# Replacements in a nanobody modelled against an IS110 family transposase

The target was an IS110 family transposase from an unclassified Clostridium, possibly a single domain of it.

Target sequence: MKGEGQLMIYVGIDVASTKHDCFIVNSEGEVIEEVFTIANNKAGFEKLLSKIPKVNKSKIKIGLESTGHYSNNIRNYLYEKGFNLVVLNPLSTNLYRKAQTLRKTKTDKIDAKMIAKILHTEDHKPYTNIIPYKRD

Starting nanobody, numbered sequentially along the chain: QVQLQESGGGLVQPGGSLRLSCAASGSISSIYSKGWYRQTPGNQRELVATIRDSGRTIYADSLKGRFTISRENAENTVYLQMNSLKPEDTAIYYCKYRPSPFTPSSSAYWGQGTQVTVSS

Computed backbone of the complex, before any changes:
């Protein structure tokens, strides 16, 4: 589709034992899908796929935390489908919180929306080096 | 309470140029993203270009360097310079201001649109 060739899609997944919460945002920070829940089974995973924009998979990044074995089913499913998965760990999450506005979050809990925000922030690299640059 | 007003559209011959402007009325403390979208009959609005508060720009691939987005911070205005216009660029062009990231499209401000027609 014209206009979407430069836009990235970020999917955040908050993994739990029986269900997962998902959130989808594009590189403009526009919410594509507000938080929704899927079952931890094939039908739930297919529901997730139905909500992801139909664009080249190179434009899609899917993030989830590395903690716990509950992520195995959805990780394997998405990997088999050819998606670009980003598995986050607590140290990576803490670094982003210390470096940027994520430190202003009143809760330490990482949810699907926060994971999508981290993916969006990392792609835009506003702090890769300590260079104070102002425009406007 | 913010209203956006586009200007600069019109009829132009193939190969010609137009400069679109969009100005916001009302008091806006900050805007995360300003952009241009276009729409032909029977189709959804499609991205043309955006510019973030940081100055980062995104362009639709189909433009191939023919269009340039720019802004005037003091006047809360965004521009689209369109060069080497082709008949397929004929559309209604809309400006869009997004005050915050991570919000749905329904929370954005949209202009009423300005017609651009590229025809001999």
């Amino acid at each position: 589709m014209k206009g979407e060739g430069q836009l990235m899609i970020y999917v955040g997944i908050d993994v739990a034992s029986t269900k997962h919460d998902c959130f989808i945002v594009n590189s403009e920070g526009e919410v594509i899908e507000e938080v929704f829940t899927i079952a931890n089974n094939k039908a739930g995973f297919e529901k997730l796929l139905s909500k992801i924009p139909k664009v080249n998979k190179s434009k899609i990044k899917i993030g989830l935390e590395s903690t716990g074995h509950y992520s195995n089913n959805i990780r394997n499913y998405l990997y088999e489908k050819g998606f670009n998965l980003v598995v986050l760990n607590p140290l990576s999450t803490n670094l982003y919180r210390k470096a940027q506005t994520l430190r202003k979050t009143k809760t330490d809990k990482i949810d699907a929306k926060m994971i999508a925000k981290i993916l969006h922030t990392e792609d835009h690299k506003p702090y890769t080096n300590i260079i104070p640059y102002k425009r406007d | 309470q913010v209203q956006l007003q586009e200007s600069g559209g019109g009829l132009v011959q193939p190969g010609g140029s137009l400069r679109l402007s969009c100005a916001a009325s009302g008091s806006i403390s900050s805007i995360y993203s300003k952009g241009w979208y276009r729409q032909t009959p029977g189709n959804q609005r499609e991205l043309v270009a955006t510019i973030r508060d940081s100055g980062r720009t995104i362009y639709a691939d189909s433009l191939k360097g023919r269009f340039t987005i720019s802004r005037e911070n003091a006047e809360n205005t965004v521009y689209l310079q369109m060069n080497s216009l082709k008949p397929e660029d004929t559309a209604i062009y809309y400006c869009k201001y997004r005050p915050s990231p991570f919000t749905p499209s329904s929370s954005a401000y949209w202009g009423q649109g300005t017609q651009v027609t590229v025809s001999s």

All structures and outcomes were computed rather than measured, with each replacement judged by how the predicted interface scored.

Trial 1. Changing the binder's serine 33 to asparagine in CDR1 and serine 54 to asparagine in CDR2 raised computed binding over the starting design, and this variant became the reference. Ser33 had hydrogen-bonded to target Glu28, whereas Asn33 rested against it; position 54 made no steady contact in either form. The binder shifted, gaining a hydrogen bond from Tyr37 and a salt bridge from Lys96 to target Glu28, plus a salt bridge from Arg98 to target Glu30. Its Thr50, Arg52 and Arg98 lost hydrogen bonds, but better charge pairing may have outweighed this.

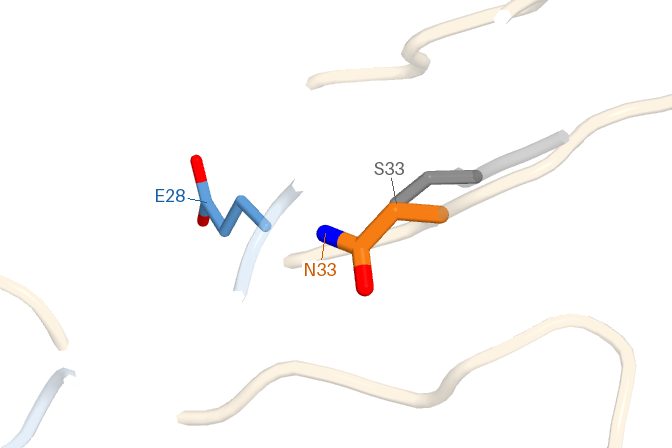
Serine 33 to asparagine beside target Glu28, with the old side chain in gray, the new one in orange and the target in blue. These views use one predicted model apiece and draw its polar contacts as dashes; the discussion ignores those that don't recur across predictions.

Trial 2. With arginine 52 changed to leucine in CDR2 and serine 105 to proline in CDR3, the design ranked better, and both replacements were carried forward. Arg52 had only grazed target His120 and His124, while Leu52 packed against His124. Pro105 lay against target Glu30, as the serine had. Binder Tyr37 settled against target Glu28, and Thr50 regained its hydrogen bond to that residue. Closer nonpolar packing or a stiffer CDR3 could each have contributed.

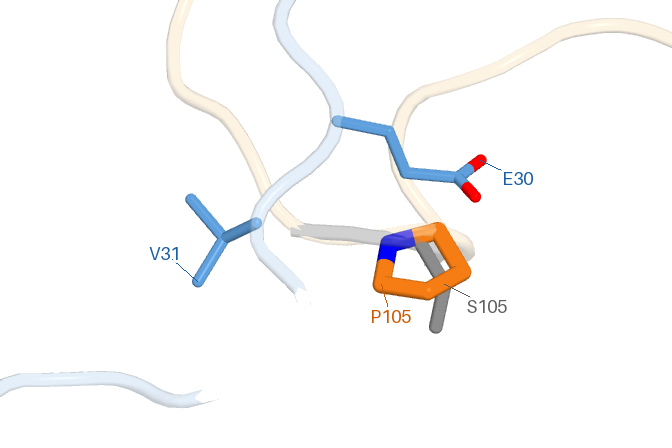
Serine 105 to proline, with target Glu30 and Val31.

Trial 3. Leucine 52 to phenylalanine, together with phenylalanine 102 to lysine in CDR3, sent computed binding sharply down. In the reference, Phe102 lay against target Val25, Gly29, Lys117 and His120 and shared a backbone hydrogen bond with Gly29. The variant could not be placed reliably, so its contacts were unknown. A positive charge probably suited this site beside target Lys117 poorly, although the larger residue at 52 may also have mattered.

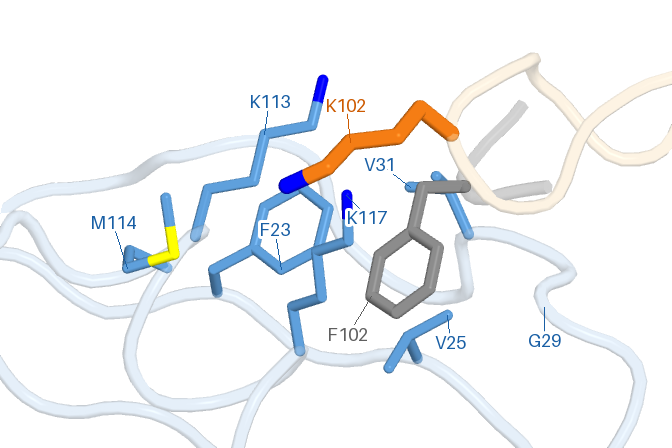
Phenylalanine 102 to lysine, overlaid on the reference pose among target Val25, Gly29 and Lys117.

Trial 4. A variant changing asparagine 33 to serine and arginine 98 to leucine was far inferior by the score. Asn33 had hydrogen-bonded to the backbone of target Glu28 in the reference, whereas Ser33 scarcely reached that residue. In CDR3, Leu98 still touched target Glu30 but could not form arginine's salt bridge. Either polar loss might have accounted for the decline.

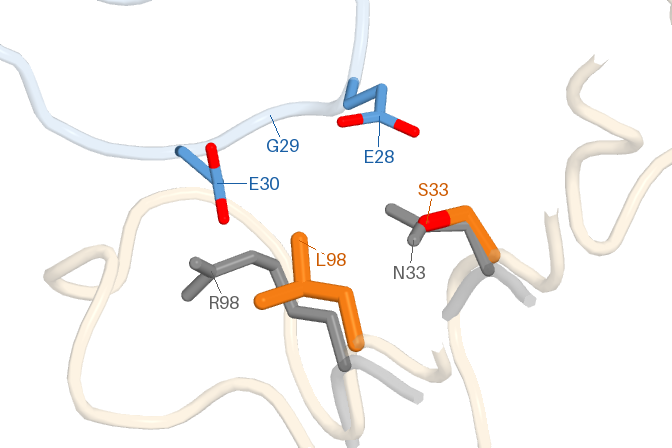
Arginine 98 to leucine and asparagine 33 to serine, with target Glu28, Gly29 and Glu30.

Trial 5. The pairing of leucine 52 to tyrosine with phenylalanine 102 to tyrosine ranked far worse. No dependable pose emerged to compare with the packing of Leu52 on target His124 or of Phe102 around target Val25. Tyrosine adds only a hydroxyl to phenylalanine, so that site may have lacked room or a partner for it, but the two replacements could not be separated.

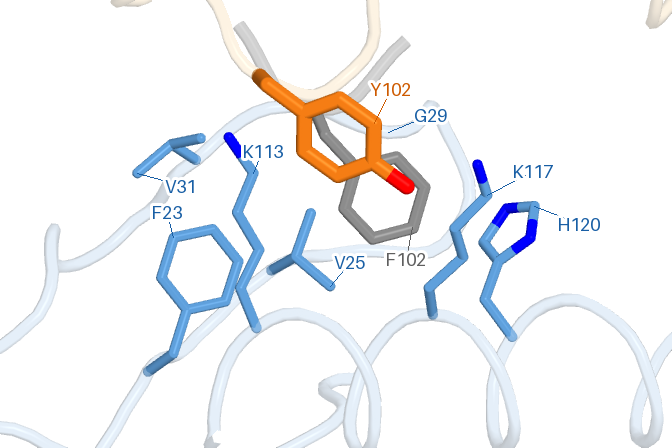
Phenylalanine 102 to tyrosine on the reference pose, with target Val25, Gly29, Lys117 and His120.

Trial 6. After two CDR3 replacements, proline 101 to leucine and proline 105 to aspartate, computed binding fell steeply. Pro101 had only brushed target Gly29, while Leu101 packed against target Lys117 and His120. Asp105 kept the contact with target Glu30 but brought a negative charge close to both Glu28 and Glu30. Binder Arg98 gained contacts with target Glu28, including a salt bridge, as Tyr32 and Tyr37 lost theirs. Charge repulsion was a plausible cause, as was a looser loop without the prolines.

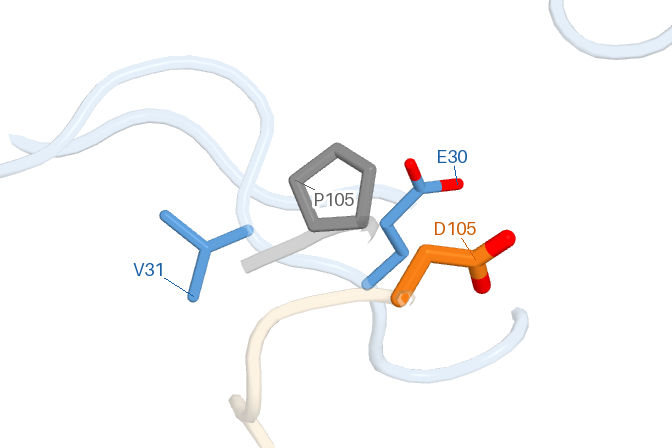
Proline 105 to aspartate beside target Glu30 and Val31.

Trial 7. Changing tyrosine 32 to leucine in CDR1 and leucine 52 to isoleucine left computed binding essentially unchanged, and the reference was kept. Tyr32 had leaned on target Glu28 and hydrogen-bonded to target His120, whereas Leu32 made no lasting contact. Ile52 retained the packing on target His124 and also reached Ser27. Either the tyrosine's contacts mattered little or the isoleucine made up for them.

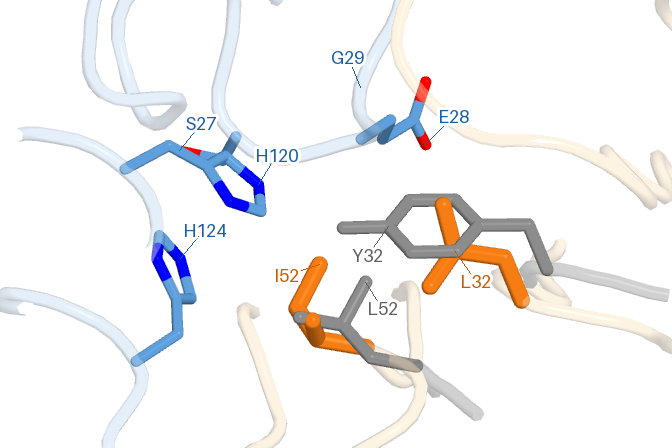
Leucine 52 to isoleucine and tyrosine 32 to leucine, with target Ser27, Glu28, His120 and His124.

Trial 8. Phenylalanine 102 to tyrosine with threonine 103 to proline gave a design much inferior by the score. In the reference, the backbone of Thr103 hydrogen-bonded to the backbones of target Gly29 and Val31; the variant's placement was too uncertain to assign contacts. Proline lacks an amide hydrogen and could have disrupted that pairing. However, Tyr102 had also been present in trial 5 and might have been sufficient.

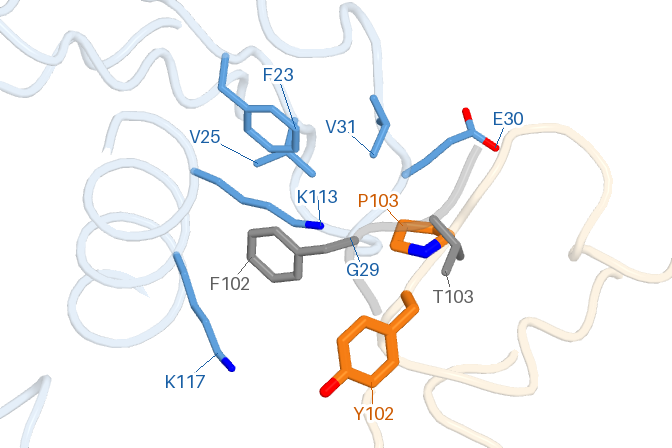
Phenylalanine 102 to tyrosine and threonine 103 to proline on the reference pose, near target Val25, Gly29 and Val31.

Trial 9. When phenylalanine 102 was changed to asparagine and threonine 103 to valine, the design ranked far below the reference. Again no credible pose was obtained. Valine resembles threonine in shape and can make the same backbone bonds, so suspicion fell mainly on the small, polar Asn102, which was unlikely to reproduce the ring's broad packing.

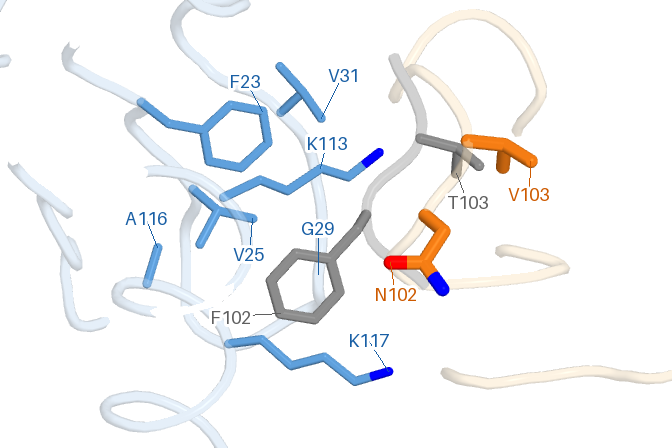
Phenylalanine 102 to asparagine and threonine 103 to valine on the reference pose, with target Val25, Gly29, Val31 and Lys117.

Trial 10. Phenylalanine 102 to lysine and proline 104 to isoleucine together lowered computed binding greatly. Pro104 had made only glancing contact with target Val31, and the variant had no well-defined position on the target. Loss of the aromatic ring seemed the likelier cause, as in trial 3, although the proline may have helped to shape CDR3.

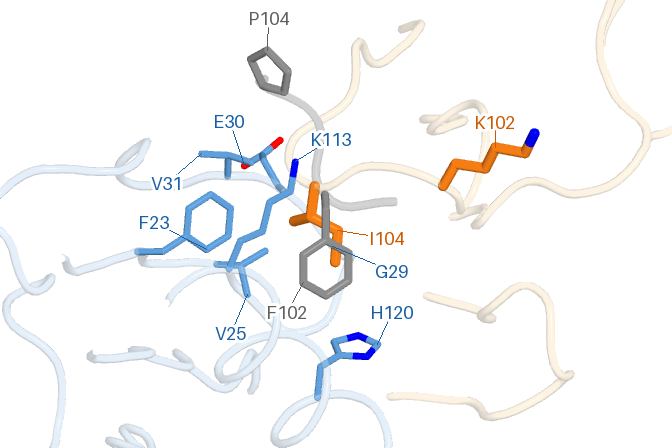
Phenylalanine 102 to lysine and proline 104 to isoleucine on the reference pose, near target Val25, Val31 and His120.

Trial 11. The combination of tyrosine 32 to leucine and arginine 98 to methionine ranked much worse. The binder moved, and Leu32 again lacked the tyrosine's contacts. Met98 only skimmed target Glu28, where Arg98 had packed and formed a salt bridge with target Glu30. Because Leu32 had been tolerated in trial 7, albeit alongside Ile52, the result pointed toward the loss of arginine.

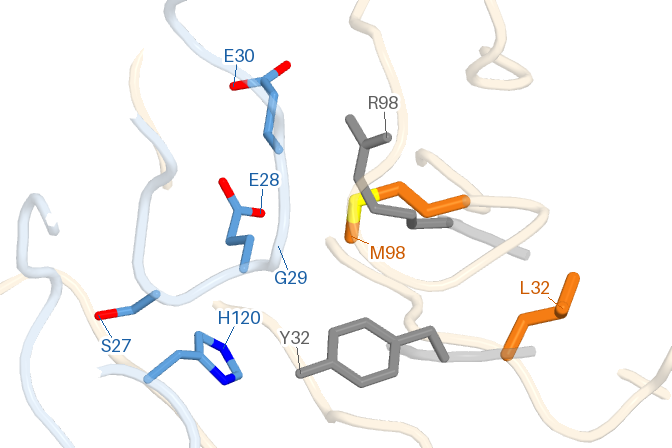
Arginine 98 to methionine and tyrosine 32 to leucine, with target Glu28, Glu30 and His120.

Trial 12. With tyrosine 32 changed to tryptophan and leucine 52 to tyrosine, computed binding dropped a long way. Trp32 hydrogen-bonded to the backbone of target Glu28 and lay against His120. Tyr52 kept the packing on target His124, extended it to Ser27, and hydrogen-bonded to His124 and the Ser27 backbone. Binder Tyr37 lost its packing on target Glu28, but overall the contacts did not explain so large a fall.

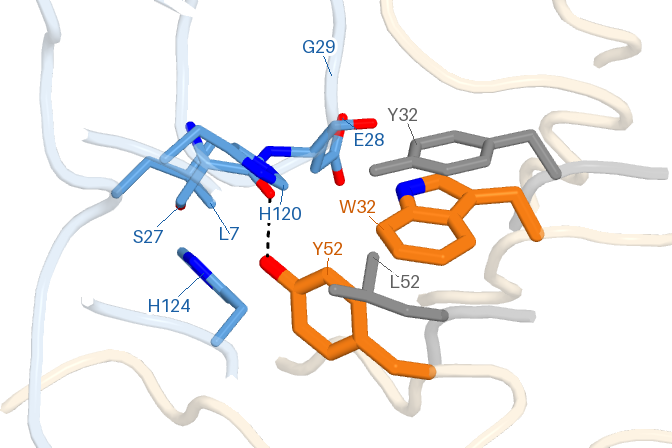
Leucine 52 to tyrosine and tyrosine 32 to tryptophan, with target Ser27, Glu28, His120 and His124.

Trial 13. Leucine 52 to glycine, combined with arginine 98 to leucine, proved far inferior by the score. Gly52 gave up the contact with target His124, and Leu98 touched target Gly29 and Glu30 without a salt bridge. In a shifted pose, binder Thr57 gained backbone hydrogen bonds with target Gly3 and Gly5, while the bonds from Thr50 to target Glu28 and from Thr103 to target Gly29 disappeared. As in trial 4, nonpolar contact at 98 appeared a poor substitute for charge pairing.

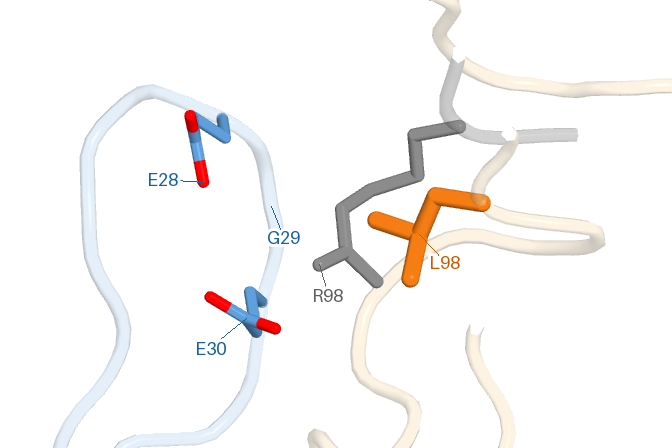
Arginine 98 to leucine beside target Glu28, Gly29 and Glu30.

Trial 14. Changing asparagine 33 to lysine and proline 105 to tyrosine drove computed binding far down. The original residues had contacted target Glu28 and Glu30, respectively, and the variant yielded no trustworthy pose. Although lysine could in principle complement these acidic residues, either larger side chain may have crowded the loop that carries them.

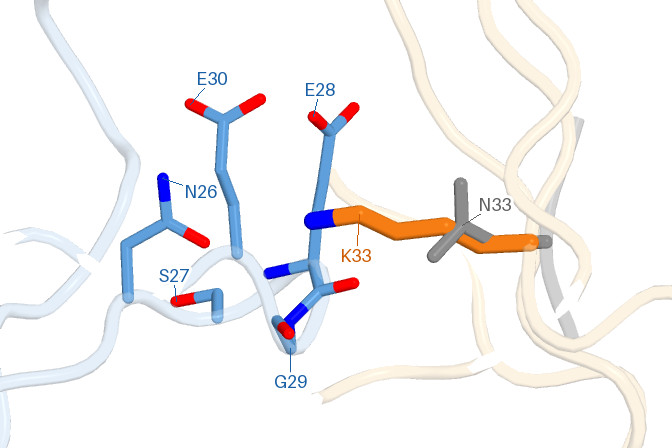
Asparagine 33 to lysine, overlaid on the reference pose near target Ser27, Glu28 and Glu30.

Trial 15. A design with arginine 98 changed to lysine and phenylalanine 102 to histidine ranked far worse. Its placement was unresolved, leaving open whether Lys98 could preserve the salt bridge to target Glu30. Keeping a positive charge and an aromatic ring was not enough, perhaps because lysine is shorter than arginine or because histidine is smaller and more polar than phenylalanine.

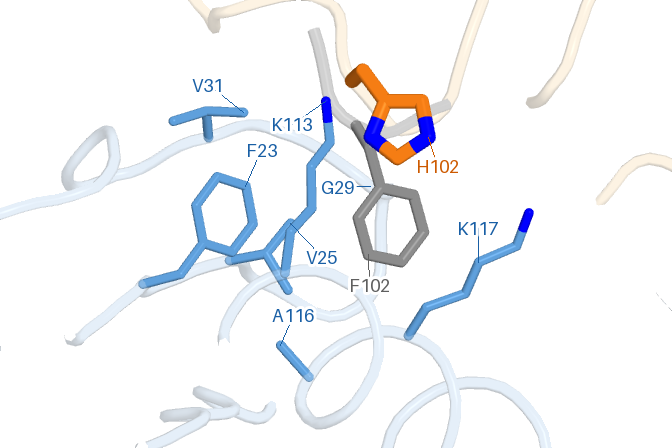
Phenylalanine 102 to histidine on the reference pose, among target Val25, Gly29 and Lys117.

Trial 16. Tyrosine 32 to phenylalanine, with serine 106 to glutamate in CDR3, was superior by the score and gave the new reference. Phe32 stayed against target Glu28 and packed on His120 in place of the tyrosine's hydrogen bond. Binder Asn33 switched its hydrogen bond from the backbone of target Glu28 to the side chain. Neither Ser106 nor Glu106 touched the target consistently, so the visible changes centred on CDR1, although an indirect contribution from Glu106 remained possible.

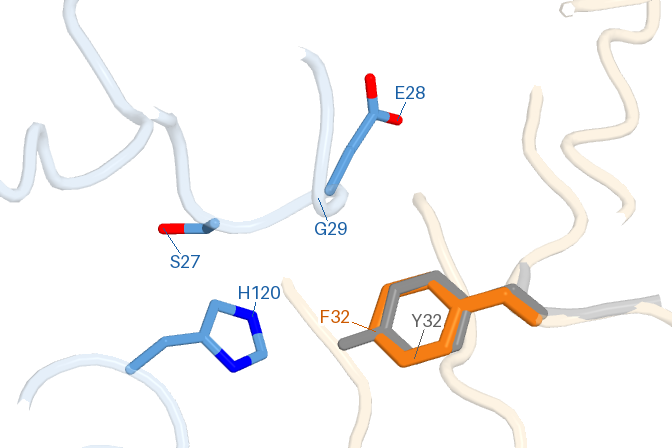
Tyrosine 32 to phenylalanine, with target Glu28 and His120.

Trial 17. Leucine 52 to phenylalanine with phenylalanine 102 to isoleucine brought computed binding down sharply. No reliable pose showed what became of the packing on target His124 or around target Val25. The result suggested that hydrophobicity alone was insufficient at 102, though Phe52, also present in trial 3, could have shared responsibility.

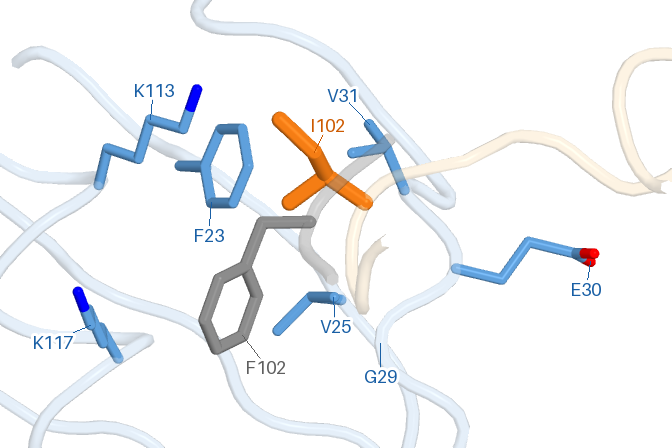
Phenylalanine 102 to isoleucine on the reference pose, with target Val25, Gly29 and Lys117.

The best design overall came from trial 16 and differed from the start by Phe32, Asn33, Leu52, Asn54, Pro105 and Glu106. It ranked far better than the starting nanobody, and its interface was predicted with moderate confidence.

Final sequence: QVQLQESGGGLVQPGGSLRLSCAASGSISSIFNKGWYRQTPGNQRELVATILDNGRTIYADSLKGRFTISRENAENTVYLQMNSLKPEDTAIYYCKYRPSPFTPPESAYWGQGTQVTVSS

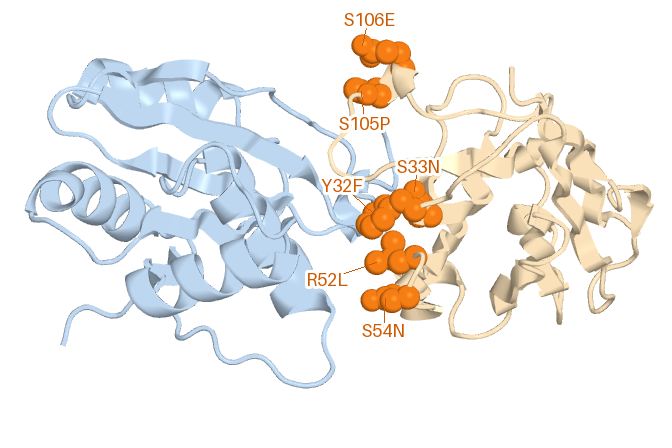
The whole final complex, with the target in pale blue, the binder in pale orange and the side chains that differ from the start as orange spheres.

The predictions favored a binder that gripped the target loop from Glu28 to Val31. Binder Lys96 and Arg98 supplied positive charge for the two glutamates, while Asn33, Tyr37 and Thr50 offered hydrogen bonds to target Glu28. Binder Phe102 set a nonpolar aromatic ring against target Val25, Gly29, Lys117 and His120, and its backbone and that of Thr103 paired with the loop. Around this core, the favored side chains were phenylalanine at 32 against target Glu28 and His120, a medium aliphatic residue at 52 against target His124, and proline at 105 against target Glu30. Binder Arg56 added packing on target His124, Leu47 and Ile58 on target Leu7, and Asp61 on target Gln6.

The predictions disfavored every variant that replaced binder Phe102 or Arg98, even conservatively. They also disfavored designs with an aromatic residue or glycine at 52, tryptophan at 32, lysine at 33, or aspartate or tyrosine at 105. Because replacements always came in pairs, these preferences were inferences, best supported for keeping phenylalanine at 102 and arginine at 98.